# Nanobody design review: ribosomal silencing factor RsfS

The target is ribosomal silencing factor RsfS from Pseudomonadota.

Target sequence: MTSEQLKDFVVKLLDEKKATNIHVIDVRGKSALTDFMVIASGTSSRQVSSLAEILQTSLHKEKIRALSLEGRSEGEWVLMDLNDVIVHLFKPEIRDHYNLETLWAEGEKSISAQRGLPSTLTP

Starting nanobody, numbered sequentially along its chain: QVQLQESGGGLVQAGGSLRLSCVASGRTVSDDIMVWFRQAPGKERKFVAAILDLLINYAESVKGRFTISRDNAKNTVHLQMNSLKPEDTAVYYCHSIDIRAPRDYWGKGTQVTVSS

Computed backbone of the complex, before any changes:
């Protein structure tokens, strides 16, 4: 499976399983670290964790094993590393705090410093 | 412990230039998304510039005046700020986002003050 086919498979599965606000960042030719970043939301920590598990199970059936899957137990910010594709799953309020997809879009965005995160937040 | 330390801020007259640096320790940030944000008094933090390898983006208000760059050998990211305006007055923060794990880090900030 090519990196583009893998990205399409992930996006299709997330959409079928009711993930929302699915966004793809294409970094081919700009980064050697990965080809695509896929960003999506679940409605709750439980759905985010469930989406991660569904992705892992479905990819395993395609003989694709993630290099890592982190954050699944909390379900707030889950990251699945498929090497050529990096999948970020967020609760909506956590996603709004980071606005990762907007870093590469036009316009200026504010970040809420009051959200609870592992790193130290400014007051 | 991961730390980001900004430097290079200060007082400068409008039309002047400053070069900010953000040095990381406790973690190699060469593979991270590196971001500059700024916060004016009484305002929320706002995006300034981001870099991931060759992928670079700027806020519209700073395009053509500011340049983000990185020196991976020194584990450092820079922000060259030219043609500074009073509106650029803010605390500037360095932000590091791991692309392979759900973790991020913030610097303590450096003050930039642009006088007319």
């Amino acid at each position: 499976m090519t990196s583009e086919q893998l990205k399409d498979f992930v996006v299709k599965l997330l959409d079928e399983k009711k993930a929302t606000n699915i966004h793809v960042i294409d970094v081919r030719g700009k980064s050697a670290l990965t080809d695509f970043m896929v960003i999506a939301s679940g409605t709750s920590s439980r759905q985010v964790s469930s989406l991660a598990e569904i992705l892992q199970t479905s990819l395993h059936k395609e003989k694709i094993r993630a290099l890592s899957l982190e954050g699944r137990s909390e379900g707030e910010w889950v990251l699945m590393d498929l090497n050529d594709v990096i999948v970020h799953l967020f609760k909506p309020e956590i996603r709004d705090h980071y606005n990762l997809e907007t870093l590469w879009a036009e316009g200026e965005k504010s970040i809420s410093a009051q959200r609870g995160l592992p790193s130290t937040l400014t007051p | 412990q991961v730390q980001l330390q900004e430097s290079g801020g200060g007082l400068v007259q409008a039309g002047g230039s400053l070069r900010l640096s953000c040095v990381a320790s406790g973690r190699t940030v060469s593979d991270d998304i590196m971001v500059w944000f700024r916060q004016a008094p009484g305002k929320e933090r706002k995006f300034v510039a981001a870099i991931l390898d060759l992928l670079i983006n700027y806020a519209e208000s700073v395009k053509g005046r500011f340049t983000i760059s990185r020196d991976n050998a020194k584990n450092t990211v820079h922000l060259q700020m030219n043609s500074l305006k009073p509106e650029d007055t803010a605390v500037y923060y360095c932000h590091s986002i791991d692309i392979r794990a759900p973790r991020d880090y913030w610097g303590k900030g450096t003050q930039v003050t642009v006088s007319s």

All structures and binding outcomes here are computational predictions, and none has been measured.

## CDR1, CDR2 and the region around target Trp104

Round 1 makes V29L in CDR1, which is predicted to be tolerated, with little change either way. Neither valine nor leucine holds a steady contact with the target here, so the extra carbon seems to have nothing to work on. The starting design remains the best design so far.

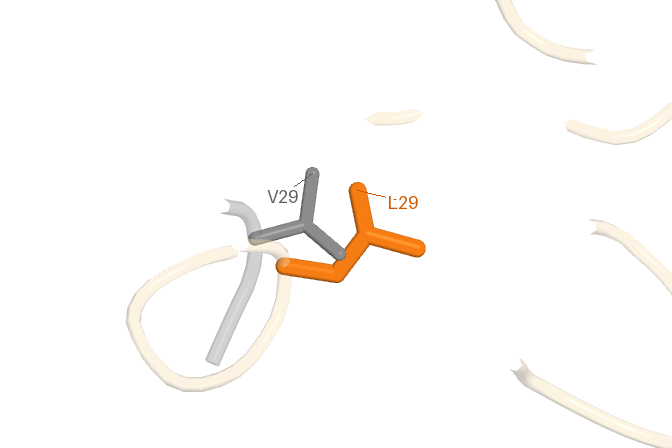
V29L, with the old side chain gray and the new one orange; target residues are blue in close-ups, but none is near enough to appear here. Dashes in these pictures mark polar contacts in a single prediction; the text counts only contacts that most of the models share.

Round 2 pairs N57G in CDR2 with R103P in CDR3, and the predicted effect is strongly negative. Binder Asn57 hydrogen-bonds to the backbone of target Leu103 and Ala105, while binder Arg103 forms a salt bridge with target Glu70. Glycine and proline cannot supply those side-chain interactions, and the variant has no reliable pose. The loss cannot be assigned to either mutation alone.

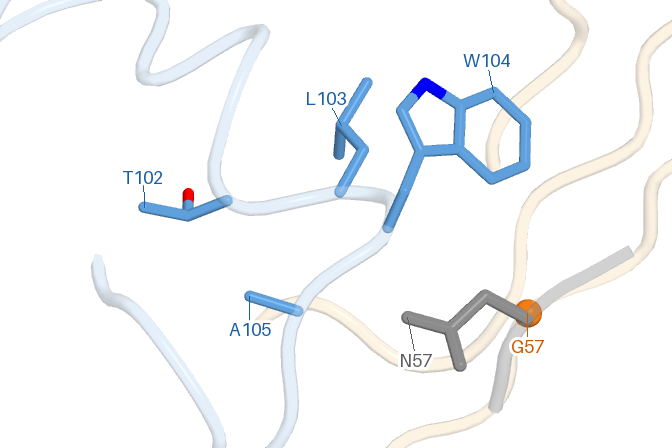
N57G laid onto the earlier pose, beside target Thr102, Leu103, Trp104 and Ala105.

Round 3 tests A50I in CDR2, and it is predicted to be advantageous. Isoleucine, like alanine, rests against target Trp104, but the pose shifts and binder Asp104 gains contact with target Trp77. The benefit may come from the larger hydrophobic side chain or from the repositioning. A50I is carried forward.

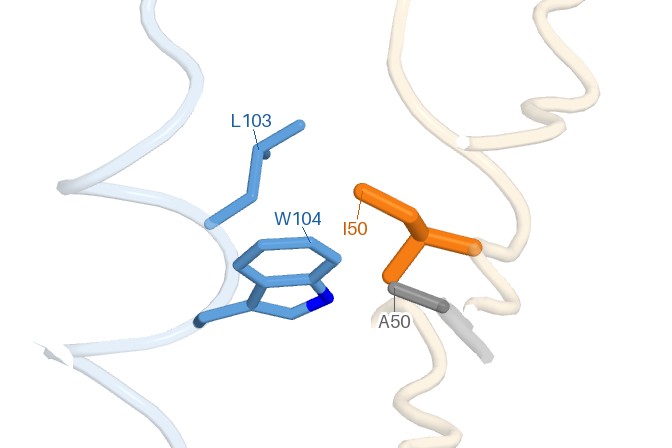
A50I beside target Leu103 and Trp104.

## CDR3 near target Leu33 and Asp81, and the neighboring CDR1

Round 4 introduces I99L in CDR3, with a strongly negative predicted effect. Binder Ile99 lies against Leu33 in a target loop, whereas the leucine variant yields no dependable pose. The contacts do not explain so large a response to a change in branching.

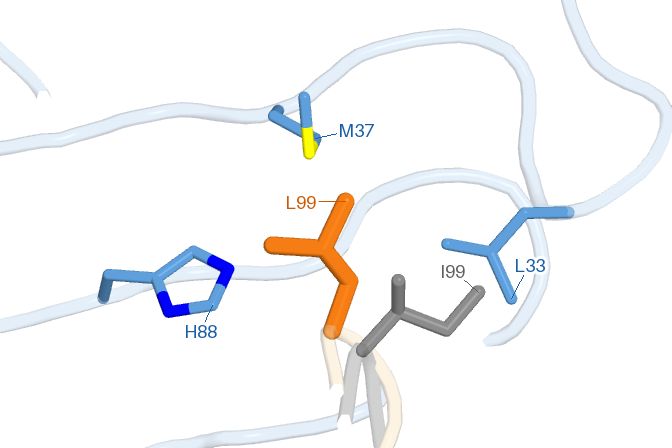
I99L with target Leu33, Met37 and His88.

In round 5, R100I is predicted to be severely damaging. Binder Arg100 makes a salt bridge with target Asp81 and a hydrogen bond to the backbone of target Leu33. Isoleucine can make neither, which probably explains why the model no longer places the nanobody with confidence.

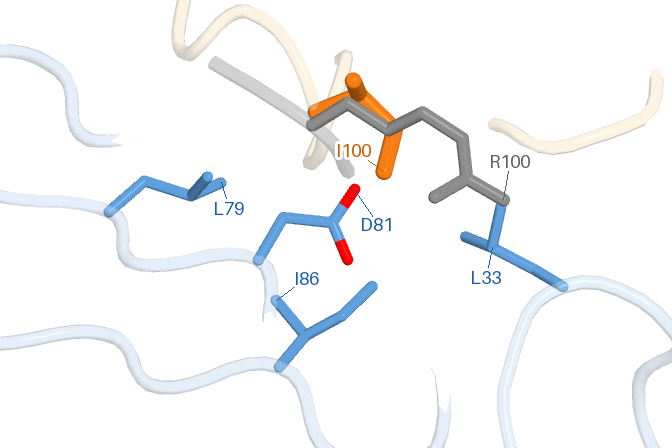
R100I with target Leu33, Leu79, Asp81 and Ile86.

Round 6 combines I33F in CDR1 with A101D in CDR3; the predicted effect is strongly negative. Binder Ile33 sits against target Trp104, and binder Ala101 only grazes target Glu70, Trp77 and Leu79. No trustworthy pose emerges for the variant. The phenyl ring could crowd the tryptophan, or the aspartate could repel the glutamate, but the pair does not separate these possibilities.

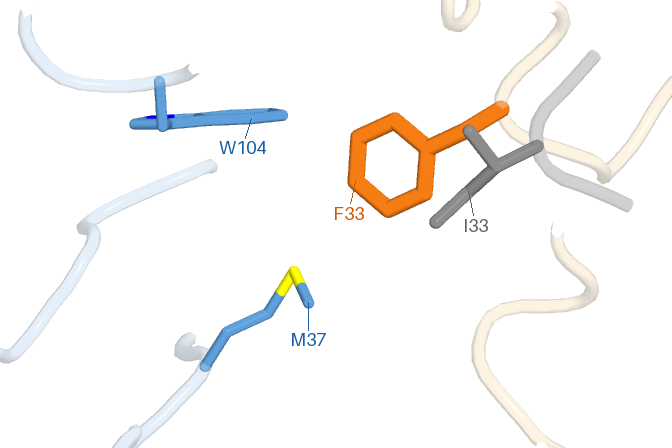
I33F with target Met37 and Trp104.

Round 7 tries I99V, which is predicted to be damaging. The shorter side chain still reaches target Leu33, but binder Leu52 and Leu55 lose contact with target Trp104. Position 99 may therefore influence how CDR2 sits as well.

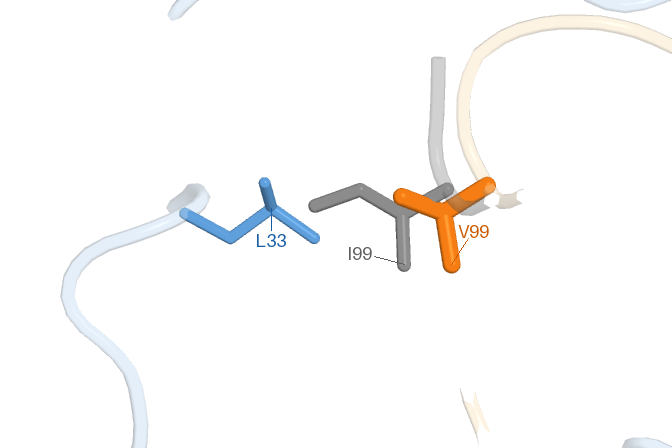
I99V beside target Leu33.

For R100K in round 8, the predicted effect is negative. Lysine keeps the salt bridge with target Asp81 but loses the hydrogen bond to the backbone of target Leu33. Charge alone appears insufficient, since arginine's broad guanidinium group can serve both partners at once. The A50I variant is still the best design so far.

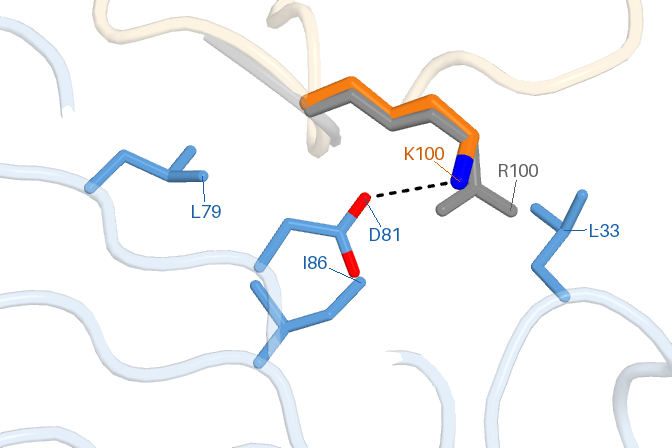
R100K with target Leu33, Leu79, Asp81 and Ile86.

## CDR3 along target Trp77, Leu79 and Tyr98

Round 9 makes P102A, and it is predicted to be severely damaging. Alanine touches the same target residues as proline: Glu70, Trp77 and Leu79. However, neighboring binder Arg103 loses its salt bridge with Glu70, and binder Leu52 and Leu55 leave target Trp104. The proline ring probably holds CDR3 in a shape that positions the arginine.

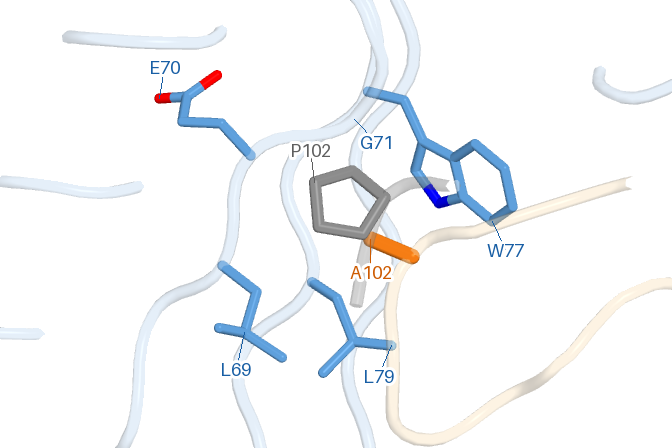
P102A with target Glu70, Gly71, Trp77 and Leu79.

D104W, in round 10, has a strongly negative predicted effect. Binder Asp104 lies against target Trp77 and Tyr98 and hydrogen-bonds to the tyrosine. The new tryptophan touches both and also reaches target Ile94, but the hydrogen bond is gone. Extra hydrophobic surface seems a poor exchange for a small, well-placed acceptor.

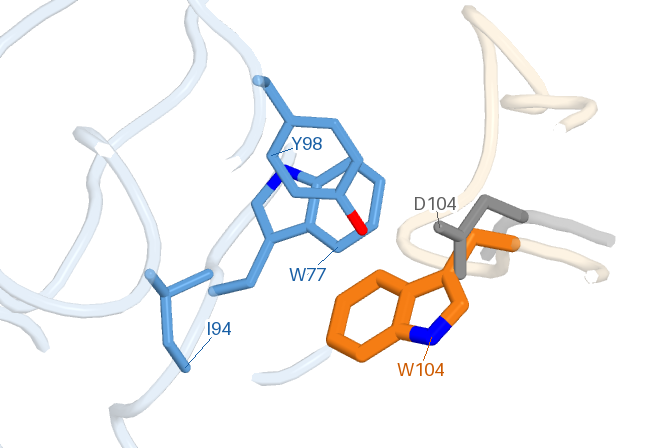
D104W in the binder, with target Trp77, Ile94 and Tyr98.

Round 11 introduces D98P in CDR3, and the predicted effect is positive. The aspartate only brushes target Leu79, and proline makes no lasting target contact. The pose shifts, and binder Arg100 gains a hydrogen bond to the backbone of target Asn83, although binder Leu52 and Leu55 come off target Trp104. Proline may act indirectly by stiffening the loop, or by removing a negative charge facing an acidic surface. The best design so far now carries A50I and D98P.

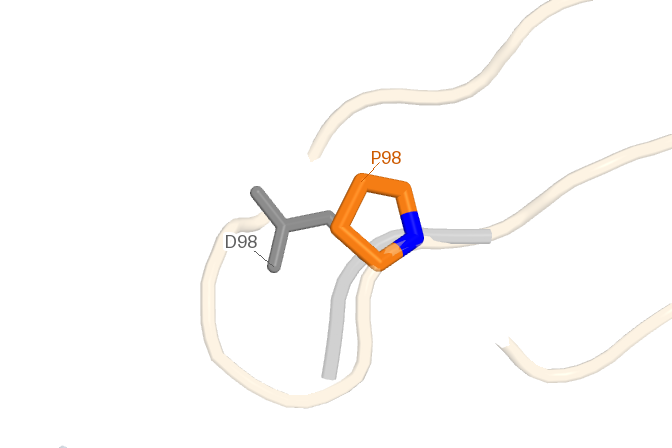
D98P, with no target residue close enough to be drawn.

## Binder positions 50, 99 and 100

Round 12 applies I99L and R100H together, a combination predicted to be damaging. In a shifted pose, binder Leu99 contacts target Leu33 and Ile86. Binder His100 makes only glancing contacts, giving up arginine's salt bridge with target Asp81 and its hydrogen bonds to the backbone of target Leu33 and Asn83. Those losses are a plausible cause, though neither mutation is isolated here.

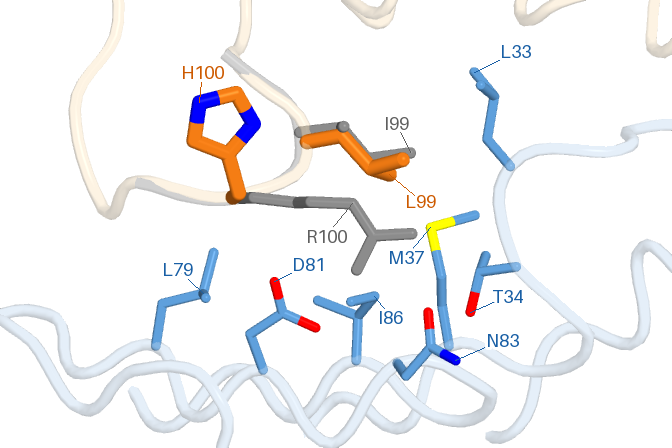
I99L and R100H with target Leu33, Thr34, Asp81, Asn83 and Ile86.

Round 13 tests R100K again, now alongside Pro98, and the predicted effect is strongly negative. Lysine retains the salt bridge with target Asp81 and the contact with target Ile86, but both backbone hydrogen bonds disappear and the pose moves. The penalty is larger than in round 8, perhaps because arginine now has more bonds to lose.

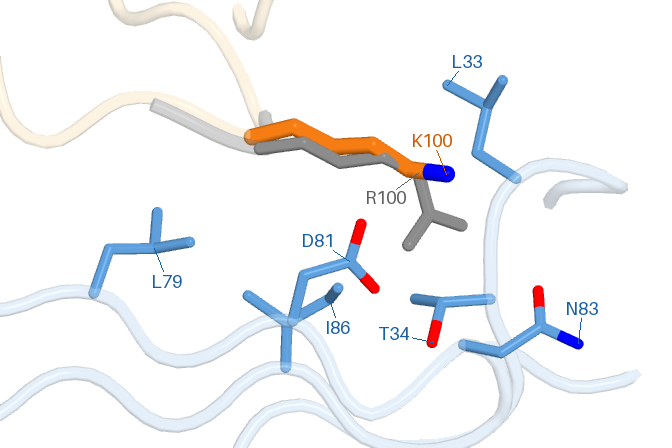
R100K with target Leu33, Asp81, Asn83 and Ile86.

Round 14 couples I50A, a return to the starting residue, with I99L, and the pair is predicted to be advantageous. Binder Ile50 had come to rest on target Leu103; in the new pose, Ala50 touches both Leu103 and Trp104. Binder Leu99 keeps target Leu33 and adds Thr34. Binder Val35 and Phe47 pick up target Leu103, and binder Ile33 moves from it to Trp104.

Both mutations are kept, and neither can take the credit alone. Leucine at 99 fared poorly in round 4, so its value appears to depend on the residues at 50 and 98 and on the resulting pose.

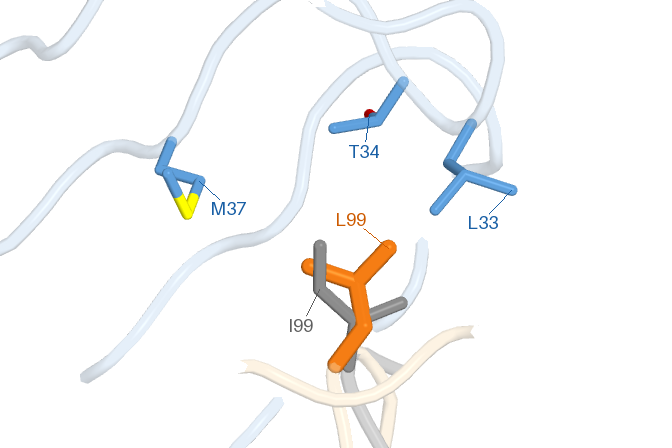
I99L with target Leu33, Thr34 and Met37.

## CDR2 and CDR3 around the rim of the interface

In round 15, N57K is predicted to be damaging. Lysine still touches target Leu103, but it loses asparagine's contact with target Trp104 and its hydrogen bonds to the backbone of target Leu103 and Ala105. Binder Ala50 and Leu52 also lose Trp104. A short amide seems well suited to the backbone exposed at the end of this target helix, consistent with round 2.

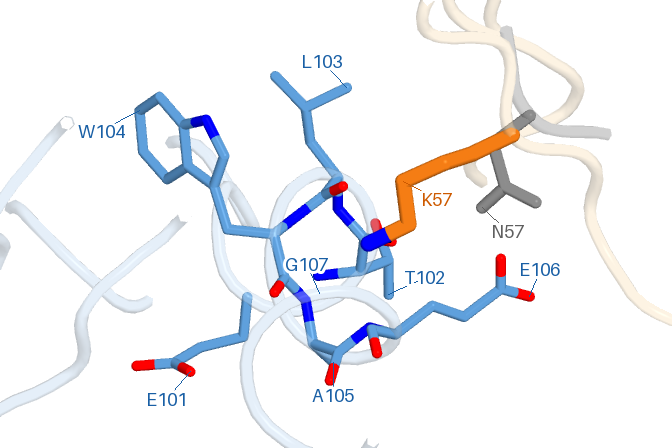
N57K with target Thr102, Leu103, Trp104, Ala105 and Glu106.

Round 16 makes P102L, and the predicted effect is negative. Leucine keeps proline's contacts, adds target Val78 and forms a backbone hydrogen bond to target Glu70. Yet binder Arg103 loses its salt bridge, binder Asp104 its hydrogen bond to target Tyr98, and binder Ile97 its contact with target Trp77. Both a smaller and a larger replacement break that salt bridge, which supports a loop-shaping role for proline.

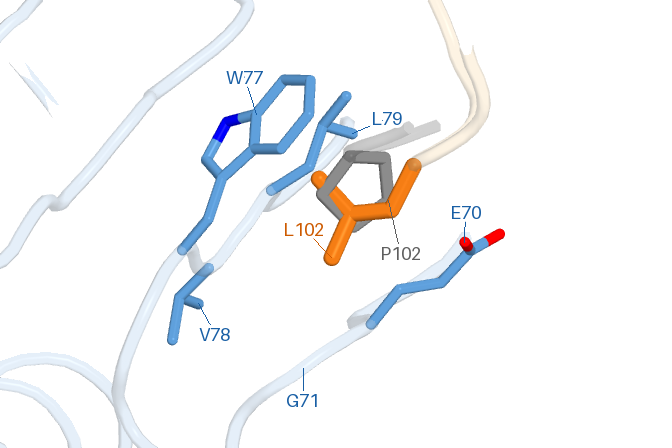
P102L with target Glu70, Trp77, Val78 and Leu79.

Round 17 tries D53N in CDR2, which is predicted to be damaging. Binder Asp53 hydrogen-bonds to target Ser31 and to the backbone of target Ala32. Asparagine stays against Ser31 but trades both bonds for one to the backbone of target Lys30. This loop appears to prefer a carboxylate's two acceptor oxygens to an amide of similar size.

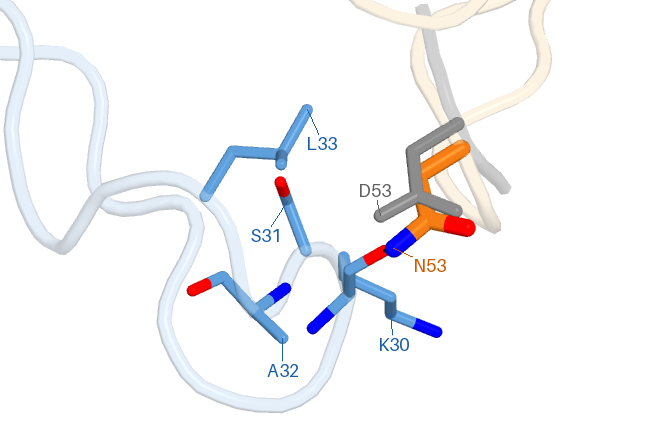
D53N with target Lys30, Ser31, Ala32 and Leu33.

Round 18 introduces L55P in CDR2, with a positive predicted effect. Leucine lies against target Lys30 and Trp104, whereas proline has no persistent target contact. Around it, binder Ile56 gains target Trp104, and binder Leu52 and Asp53 gain target Leu33. Binder Ala50 and Leu52 lose Trp104, and binder Leu54 loses its backbone hydrogen bond with target Lys30. The benefit probably comes from reshaping CDR2, and L55P is carried forward.

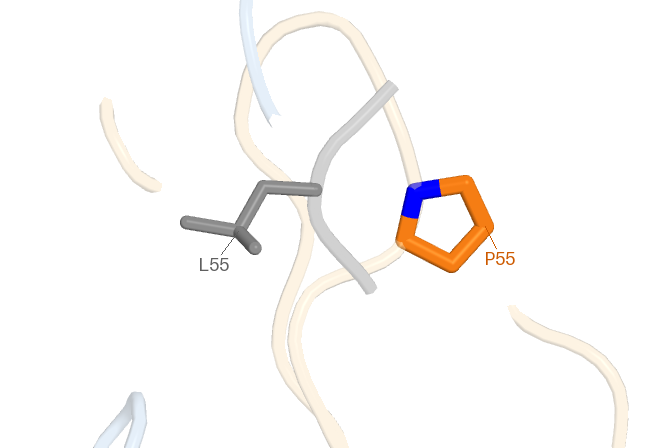
L55P, with the old binder laid onto the new pose and no target residue close enough to be drawn.

## The whole interface

The best design overall differs from the start by L55P, D98P and I99L. It is predicted to bind far better than the starting nanobody, and its interface is modelled with confidence.

Final sequence: QVQLQESGGGLVQAGGSLRLSCVASGRTVSDDIMVWFRQAPGKERKFVAAILDLPINYAESVKGRFTISRDNAKNTVHLQMNSLKPEDTAVYYCHSIPLRAPRDYWGKGTQVTVSS

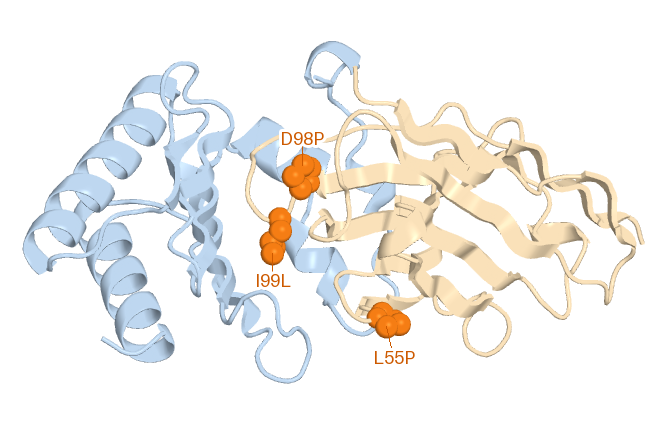
The final complex, with the target pale blue, the binder pale orange and side chains that differ from the start as orange spheres.

The predictions favor a set of precise polar anchors. Binder position 100 calls for arginine, pairing with target Asp81 and bonding to the backbone of target Leu33 and Asn83. Asparagine suits binder position 57, facing the backbone of target Leu103 and Ala105. Aspartate is favored at binder position 53 for target Ser31 and Ala32, and at 104 for target Tyr98. Binder Arg103 pairs with target Glu70, though it is never changed alone.

Hydrophobic side chains fill in around these anchors. Binder Ile33, Val35, Phe47 and Ile56 cover target Leu103 and Trp104, while binder Phe37 and Phe47 meet target Ile111. Binder Leu52 and Leu99 lie against target Leu33, and binder Ile97 and Pro102 against target Trp77. Proline is favored at binder positions 55, 98 and 102, probably for loop shape, and the choices at 50 and 99 depend on the surrounding residues.

The models argue against near-match substitutions at the anchors, such as lysine for arginine or asparagine for aspartate, and against adding bulk at the cost of a hydrogen bond or salt bridge.